The target is a toxin from Pseudomonadota: MRELVKRPRARQDLKDIWRYGFETWGETQADHYLAELDAGMALLREHPALGKARDELRPGYRCLQINEHLVYYLVTPSVIRIVRVLHVRMDPDRHSLSEKNGR

The starting binder was a nanobody: QVQLQESGGGSVQAGGSLTLSCAASGYTLPRYIPGWFRQAPGKENEGVAAITGLLGFATYADSVKGRFTISRDNAKDTVYLRMNSLKPEDTAIYYCASVVYDRGTGEYETYWGQGTQVTVSS

The site spanned a helical stretch of the toxin, including H32, A35, E36, A39 and L43, the loop residues H47 and L50, and a strand leading through Q65 and I66 to N67. All three nanobody CDRs touched it, as did framework residues F37 and W112. Numbering runs sequentially along each chain, with no antibody scheme. Every structure and binding outcome here was computed, and none was measured. Each mutant was built from and compared with the best design so far, the incumbent.

Y32K/A50L/V99E changed all three CDRs. Binder Y32 had rested on target H32, A35, E36 and A39, A50 had grazed target L50, and V99 had met A39 and L43. Predicted affinity held about level, so the incumbent stayed. The lysine only brushed E36, the leucine settled against target L50, and the glutamate kept valine's partners. Gains and losses may have cancelled.

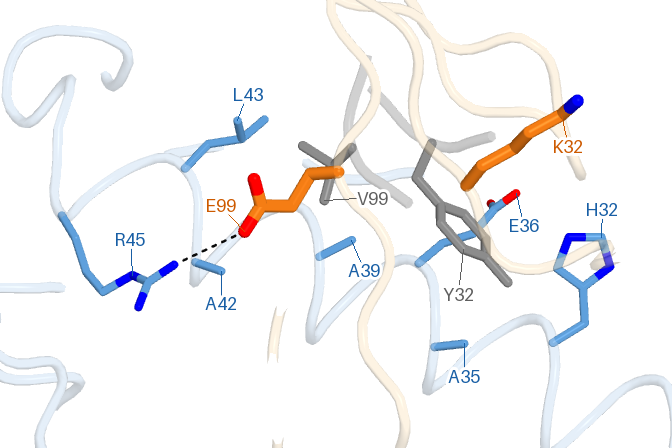
V99E and Y32K near target H32, E36, A39 and L43, with old side chains in gray, new ones in orange and target residues in blue. Only one of the repeated predictions is pictured each time, with dashes for its possible hydrogen bonds; a bond that most other predictions lack is treated as absent in the text.

Y108N replaced a CDR3 tyrosine that lay across target D38, A39 and A42. Predicted affinity fell, and the mutant had no reliable pose. Small alanines leave a flat patch on a helix, which a broad ring probably covers better than a short amide.

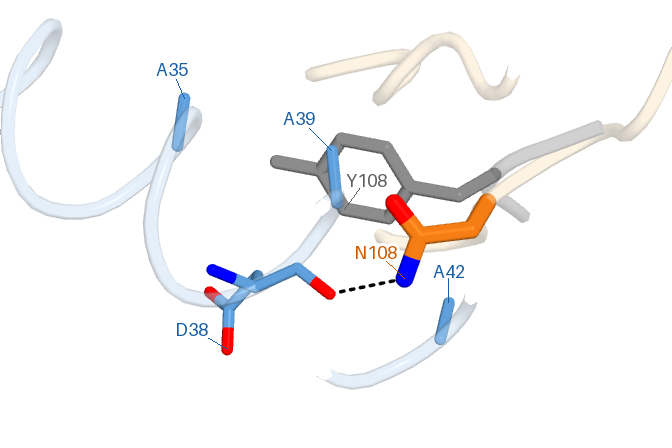
Y108N beside target A35, D38, A39 and A42.

T59R put arginine in place of a CDR2 threonine that touched target L50. Predicted affinity fell sharply. The mutant could not be placed with confidence, but a long cation plausibly fits poorly against a leucine and close to the target's positive K52.

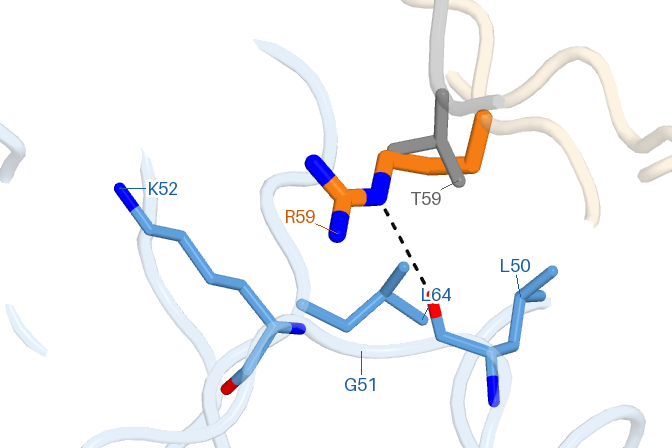
T59R with target L50, K52 and L64.

L55A shortened a CDR2 leucine that leaned on target E68. Predicted affinity barely moved, and the mutation was not kept. The alanine just reached N67, while binder R31 picked up E36 and T59 hydrogen-bonded to the backbone of target L50. Leucine against a charged glutamate had apparently been worth little.

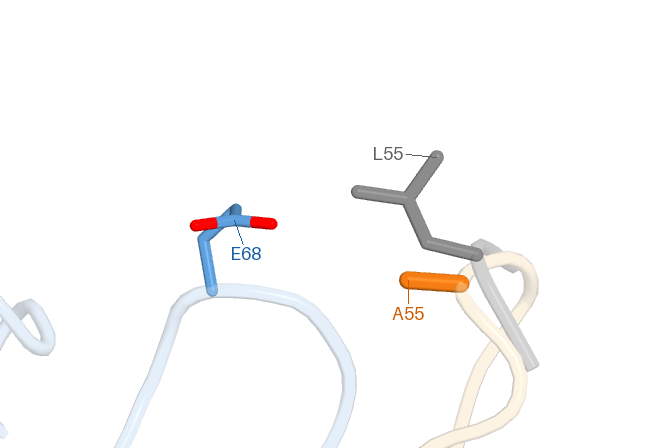
L55A next to target E68.

L55I swapped the same leucine, with its E68 contact, for its isomer. Predicted affinity dropped, and the binding mode became uncertain. Since alanine had been tolerated, lost contact is an unlikely cause. Isoleucine branches right next to the backbone, which may have strained the loop.

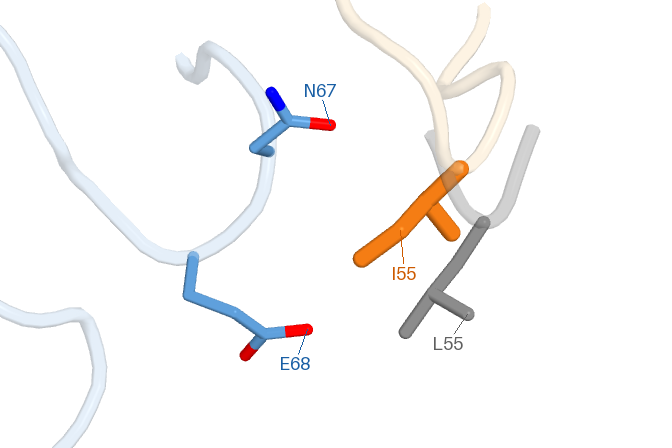
L55I near target N67 and E68.

T52L altered the CDR2 residue that met the target strand. The threonine had touched I66 and hydrogen-bonded to the backbone of Q65, while its own backbone paired with that of N67. The mutant's predicted affinity fell, with no dependable pose. Leucine has no hydroxyl and takes more room, either of which could have upset this close approach.

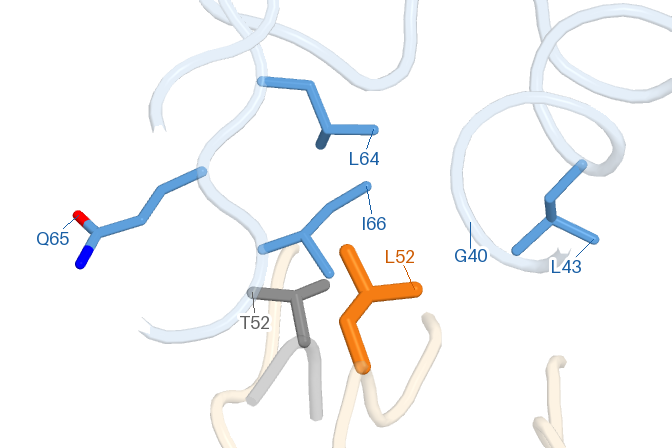
T52L among target L43, Q65 and I66.

T52H offered the same contacts on Q65, I66 and N67 a polar ring. The fall in predicted affinity was steep, and again no trustworthy pose emerged. Histidine can form hydrogen bonds, so polarity alone seemed insufficient and size was the likelier problem.

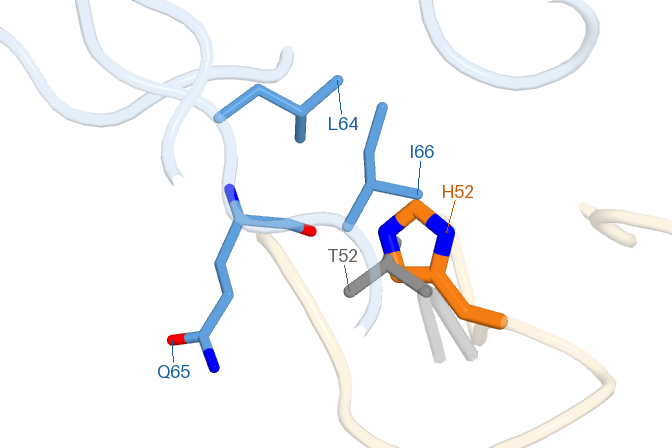
T52H beside target L64, Q65 and I66.

Y32I exchanged the CDR1 tyrosine lying on target H32, A35, E36 and A39 for a branched aliphatic residue. Predicted affinity declined, leaving the pose in doubt. Isoleucine probably could not cover as much of the helix, although the earlier lysine mutant had coped with little contact here alongside its other changes.

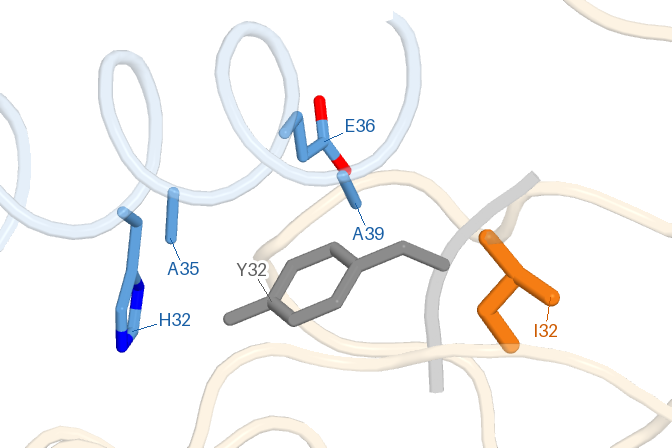
Y32I against target H32, A35, E36 and A39.

L55G removed the side chain that touched target E68. Predicted affinity went down, and no convincing complex was found. Alanine had given up that contact harmlessly, so glycine's extra backbone flexibility is the more plausible cost.

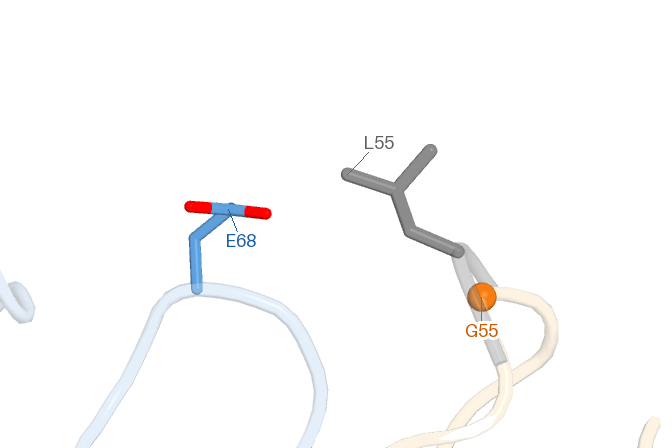
L55G near target E68.

Y32R placed a positive charge where the tyrosine had met target H32, A35, E36 and A39. This lowered predicted affinity and left no reliable pose. The nearby acid E36 was apparently not enough to make arginine useful. Why lysine had fared better is unclear, since it came with two other mutations.

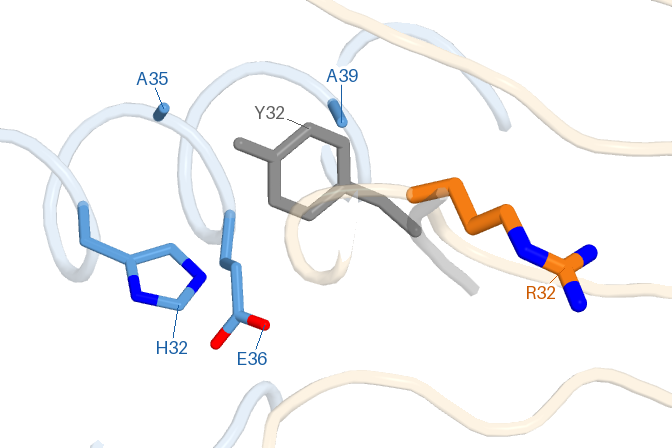
Y32R with target H32, A35, E36 and A39.

Y32S/T52H/T59S changed the tyrosine on the target helix, the threonine on the Q65 to N67 segment and the threonine on target L50. Predicted affinity plunged, and the pose was unresolved. T52H had caused a large fall by itself, so little can be concluded about either serine.

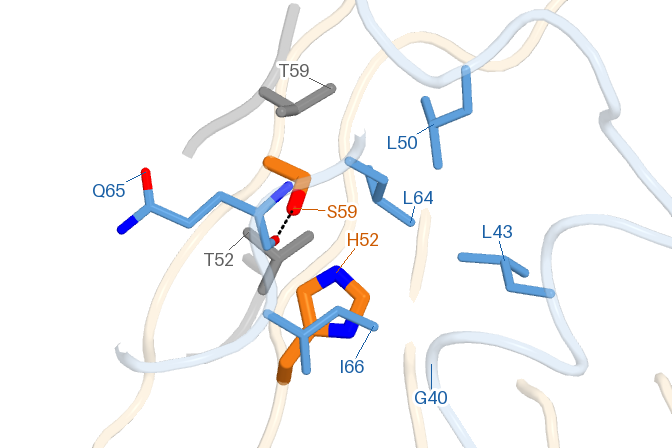
T52H and T59S near target L43, L50, Q65 and I66.

L54Y/L55F/T110V brought two aromatic rings to CDR2 and removed a hydroxyl from CDR3. Binder L54 had touched target E36 and bonded through its backbone to N67, L55 had leaned on E68, and T110 had hydrogen-bonded to E46. Predicted affinity rose greatly, and this mutant became the incumbent.

F55 now nestled among target W25, Q29, H32, Y33 and N67, a largely aromatic patch well suited to a phenyl ring. Y54 lay against target H32, with its backbone bonded to E36, and V110 made nonpolar contact with L43 and the side of E46. Binder T52 also shifted, trading its bonds to the strand backbone for contact with E36 and a different hydrogen bond to N67. The ring at 55 is an appealing explanation, but the three mutations arrived together and the credit cannot be divided.

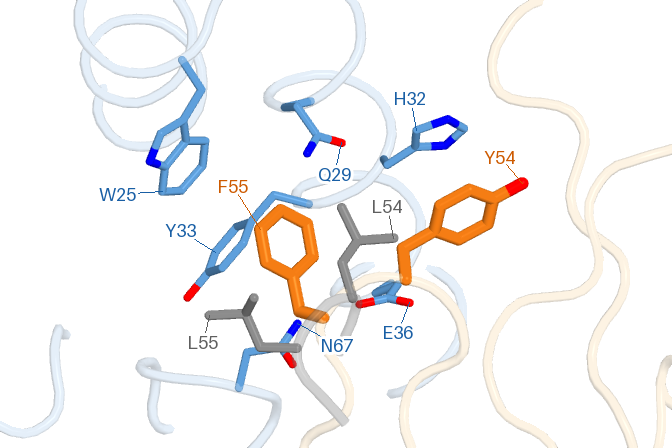
L55F and L54Y with target W25, Q29, H32, Y33, E36 and N67, with the old binder laid onto the new pose.

I33L moved a branch point in a CDR1 side chain that, in the new incumbent, touched target A39 and L43. Predicted affinity rose, and the mutation was carried forward. Leucine kept A39 and reached I66, while framework F37 gained contact with L43. Its shape probably fitted the hydrophobic space between helix and strand better.

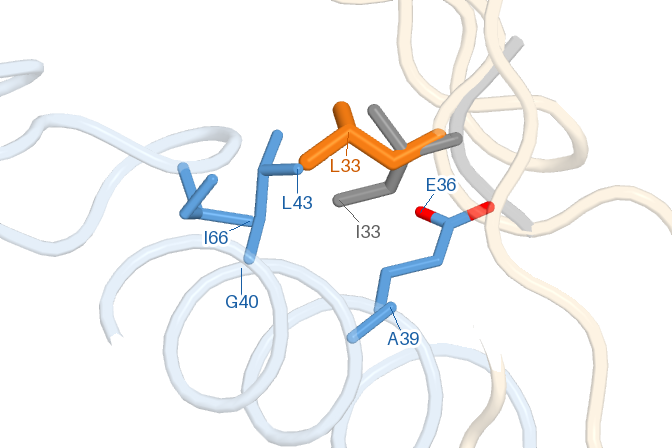
I33L among target A39, G40, L43 and I66.

Y32A/F55R/F57T replaced three binder aromatics. Y32 had covered target A35, E36 and A39, F55 had occupied the patch around W25 and Y33, and F57 had lain on Q65 and N67. Predicted affinity fell a long way, with no credible pose. Losing so much ring surface was the likely cause, though no one mutation can be blamed.

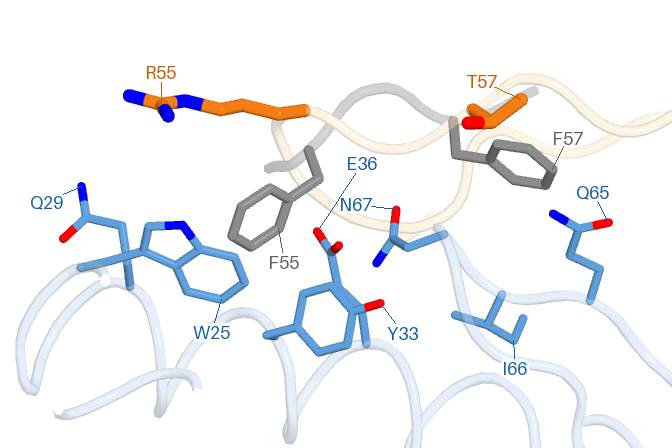
F55R and F57T near target W25, Y33, Q65 and N67, with the mutant laid onto the earlier design's pose.

T52N/F55M/Y108N changed the threonine at target E36 and N67, the phenylalanine in the aromatic patch, and the tyrosine then on A35, D38 and A39. A large drop in predicted affinity followed. Binder N52 touched N67 without the hydrogen bond, and M55 retained only target W25 and Y33. N108 bonded to the D38 backbone and touched A42, while Y54 lost its backbone bond to E36. One new hydrogen bond apparently could not offset the thinner contact overall.

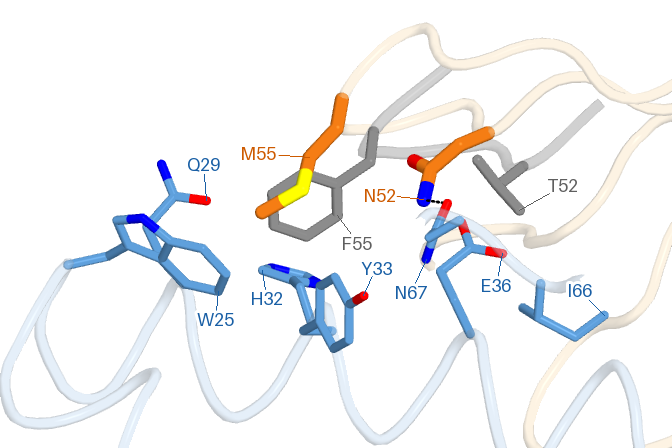
F55M and T52N with target W25, Y33, E36 and N67.

Y54G stripped away the CDR2 ring that rested on target Q29 and H32, at a residue whose backbone bonded to E36. Predicted affinity fell heavily. Glycine barely reached E36 and N67, the backbone bond disappeared, and T52 reverted to backbone pairing with N67. This single change suggests that a side chain at 54 both covered the helix and steadied the loop.

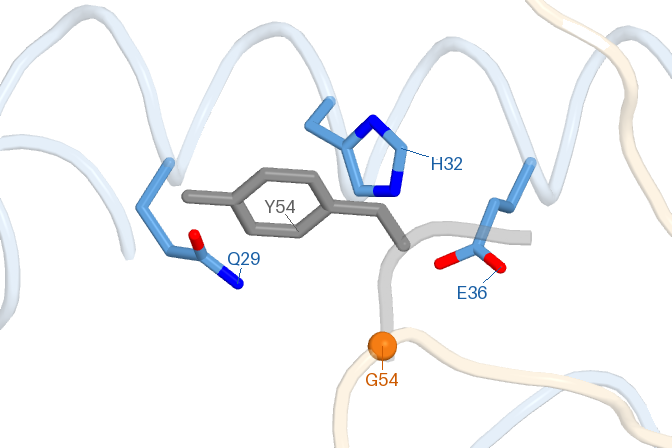
Y54G beside target Q29, H32 and E36.

F55R/F57T/Y108N substituted polar residues for the rings on the target's aromatic patch, on Q65 and N67, and on the helix near D38. Predicted affinity sank far below the incumbent's, and the complex could not be modelled confidently. Y108N had already hurt alone, but both mutants containing F55R/F57T had now fallen sharply, consistent with a need for at least one of those phenylalanines.

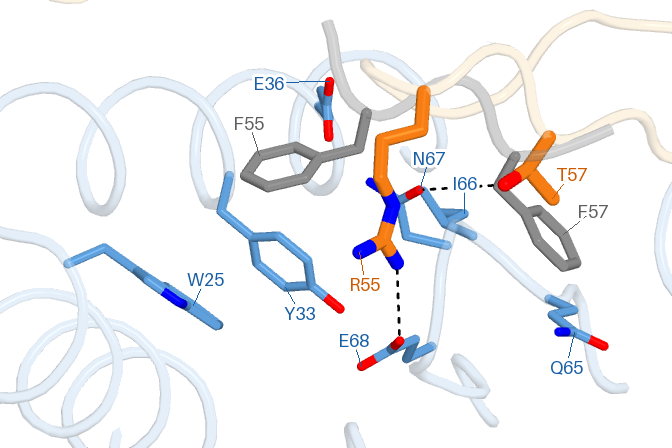
F55R and F57T near target W25, Y33, Q65 and N67.

L33V/G53P/Y54L altered the leucine on target A39 and I66, a glycine whose backbone bonded to E36, and the tyrosine on Q29 and H32. The result was a steep fall in predicted affinity. Valine no longer reached I66, proline hardly touched E36, and L54 kept target H32 and its backbone bond but lost Q29. A salt bridge from framework D62 to target K52 also vanished. Proline has no backbone NH to donate, which may explain the lost bond at 53, though the smaller residues at 33 and 54 could also have contributed to the fall.

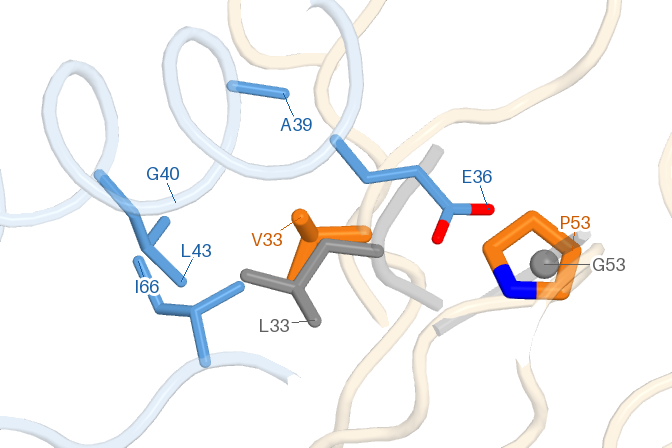
L33V and G53P with target E36, A39, L43 and I66.

G53M added a long, flexible side chain to that glycine, whose contact was the backbone bond to target E36. Predicted affinity rose, making this mutant the incumbent. Methionine kept the bond but made no clear side-chain contact with the target. Elsewhere, binder L33 and V99 gained L43 and F57 gained I66, while Y32 and Y108 lost A39 and F55 lost its backbone bond to E36. The contacts do not readily explain the gain, though replacing glycine may have firmed up the loop.

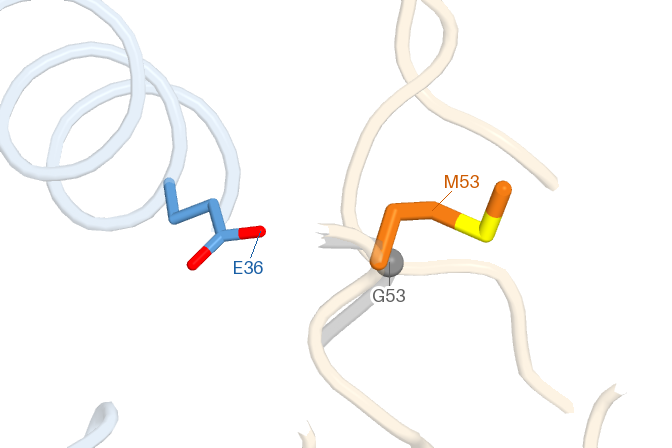
G53M next to target E36.

The best design overall carried I33L/G53M/L54Y/L55F/T110V, with a confidently modelled interface and a predicted affinity far above that of the starting nanobody: QVQLQESGGGSVQAGGSLTLSCAASGYTLPRYLPGWFRQAPGKENEGVAAITMYFGFATYADSVKGRFTISRDNAKDTVYLRMNSLKPEDTAIYYCASVVYDRGTGEYEVYWGQGTQVTVSS

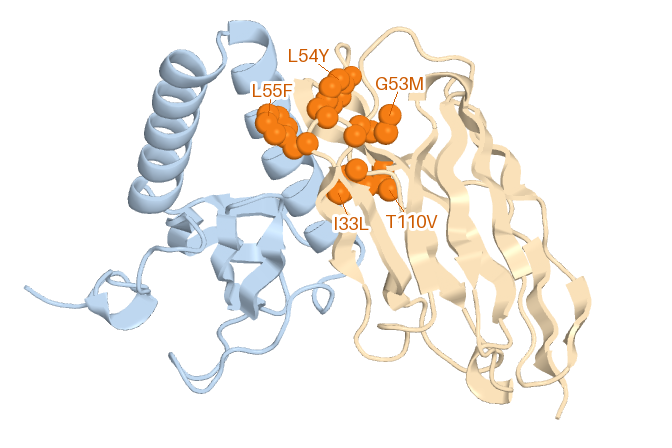
The whole final complex, with the target in pale blue, the binder in pale orange and side chains that differ from the start as orange spheres.

Against this toxin, the predictions favor a binder whose CDR2 carries much of the interface on aromatic rings: phenylalanine at 55 among target W25, Q29, H32 and Y33, tyrosine at 54 on H32, and phenylalanine at 57 along Q65 to N67. Only the ring at 54 was removed on its own. The same loop does best with a compact threonine at 52 hydrogen-bonded to N67, and with the backbones of methionine 53 and tyrosine 54 bonded to E36.

Around that core, the predictions favor leucine at binder 33, bridging target A39, L43 and I66, and tyrosines at 32 and 108 lying on the helix. Valines at 99 and 110 and framework F37 and W112 cover the surface from target L43 to H47, though none was tested alone. The changes to avoid are bulky residues at 52, arginine at 59, isoleucine or arginine at 32, asparagine at 108, glycine at 54 or 55, isoleucine at 55 and, less certainly, proline at 53. Trading several interface rings for polar side chains consistently brought large falls in predicted affinity.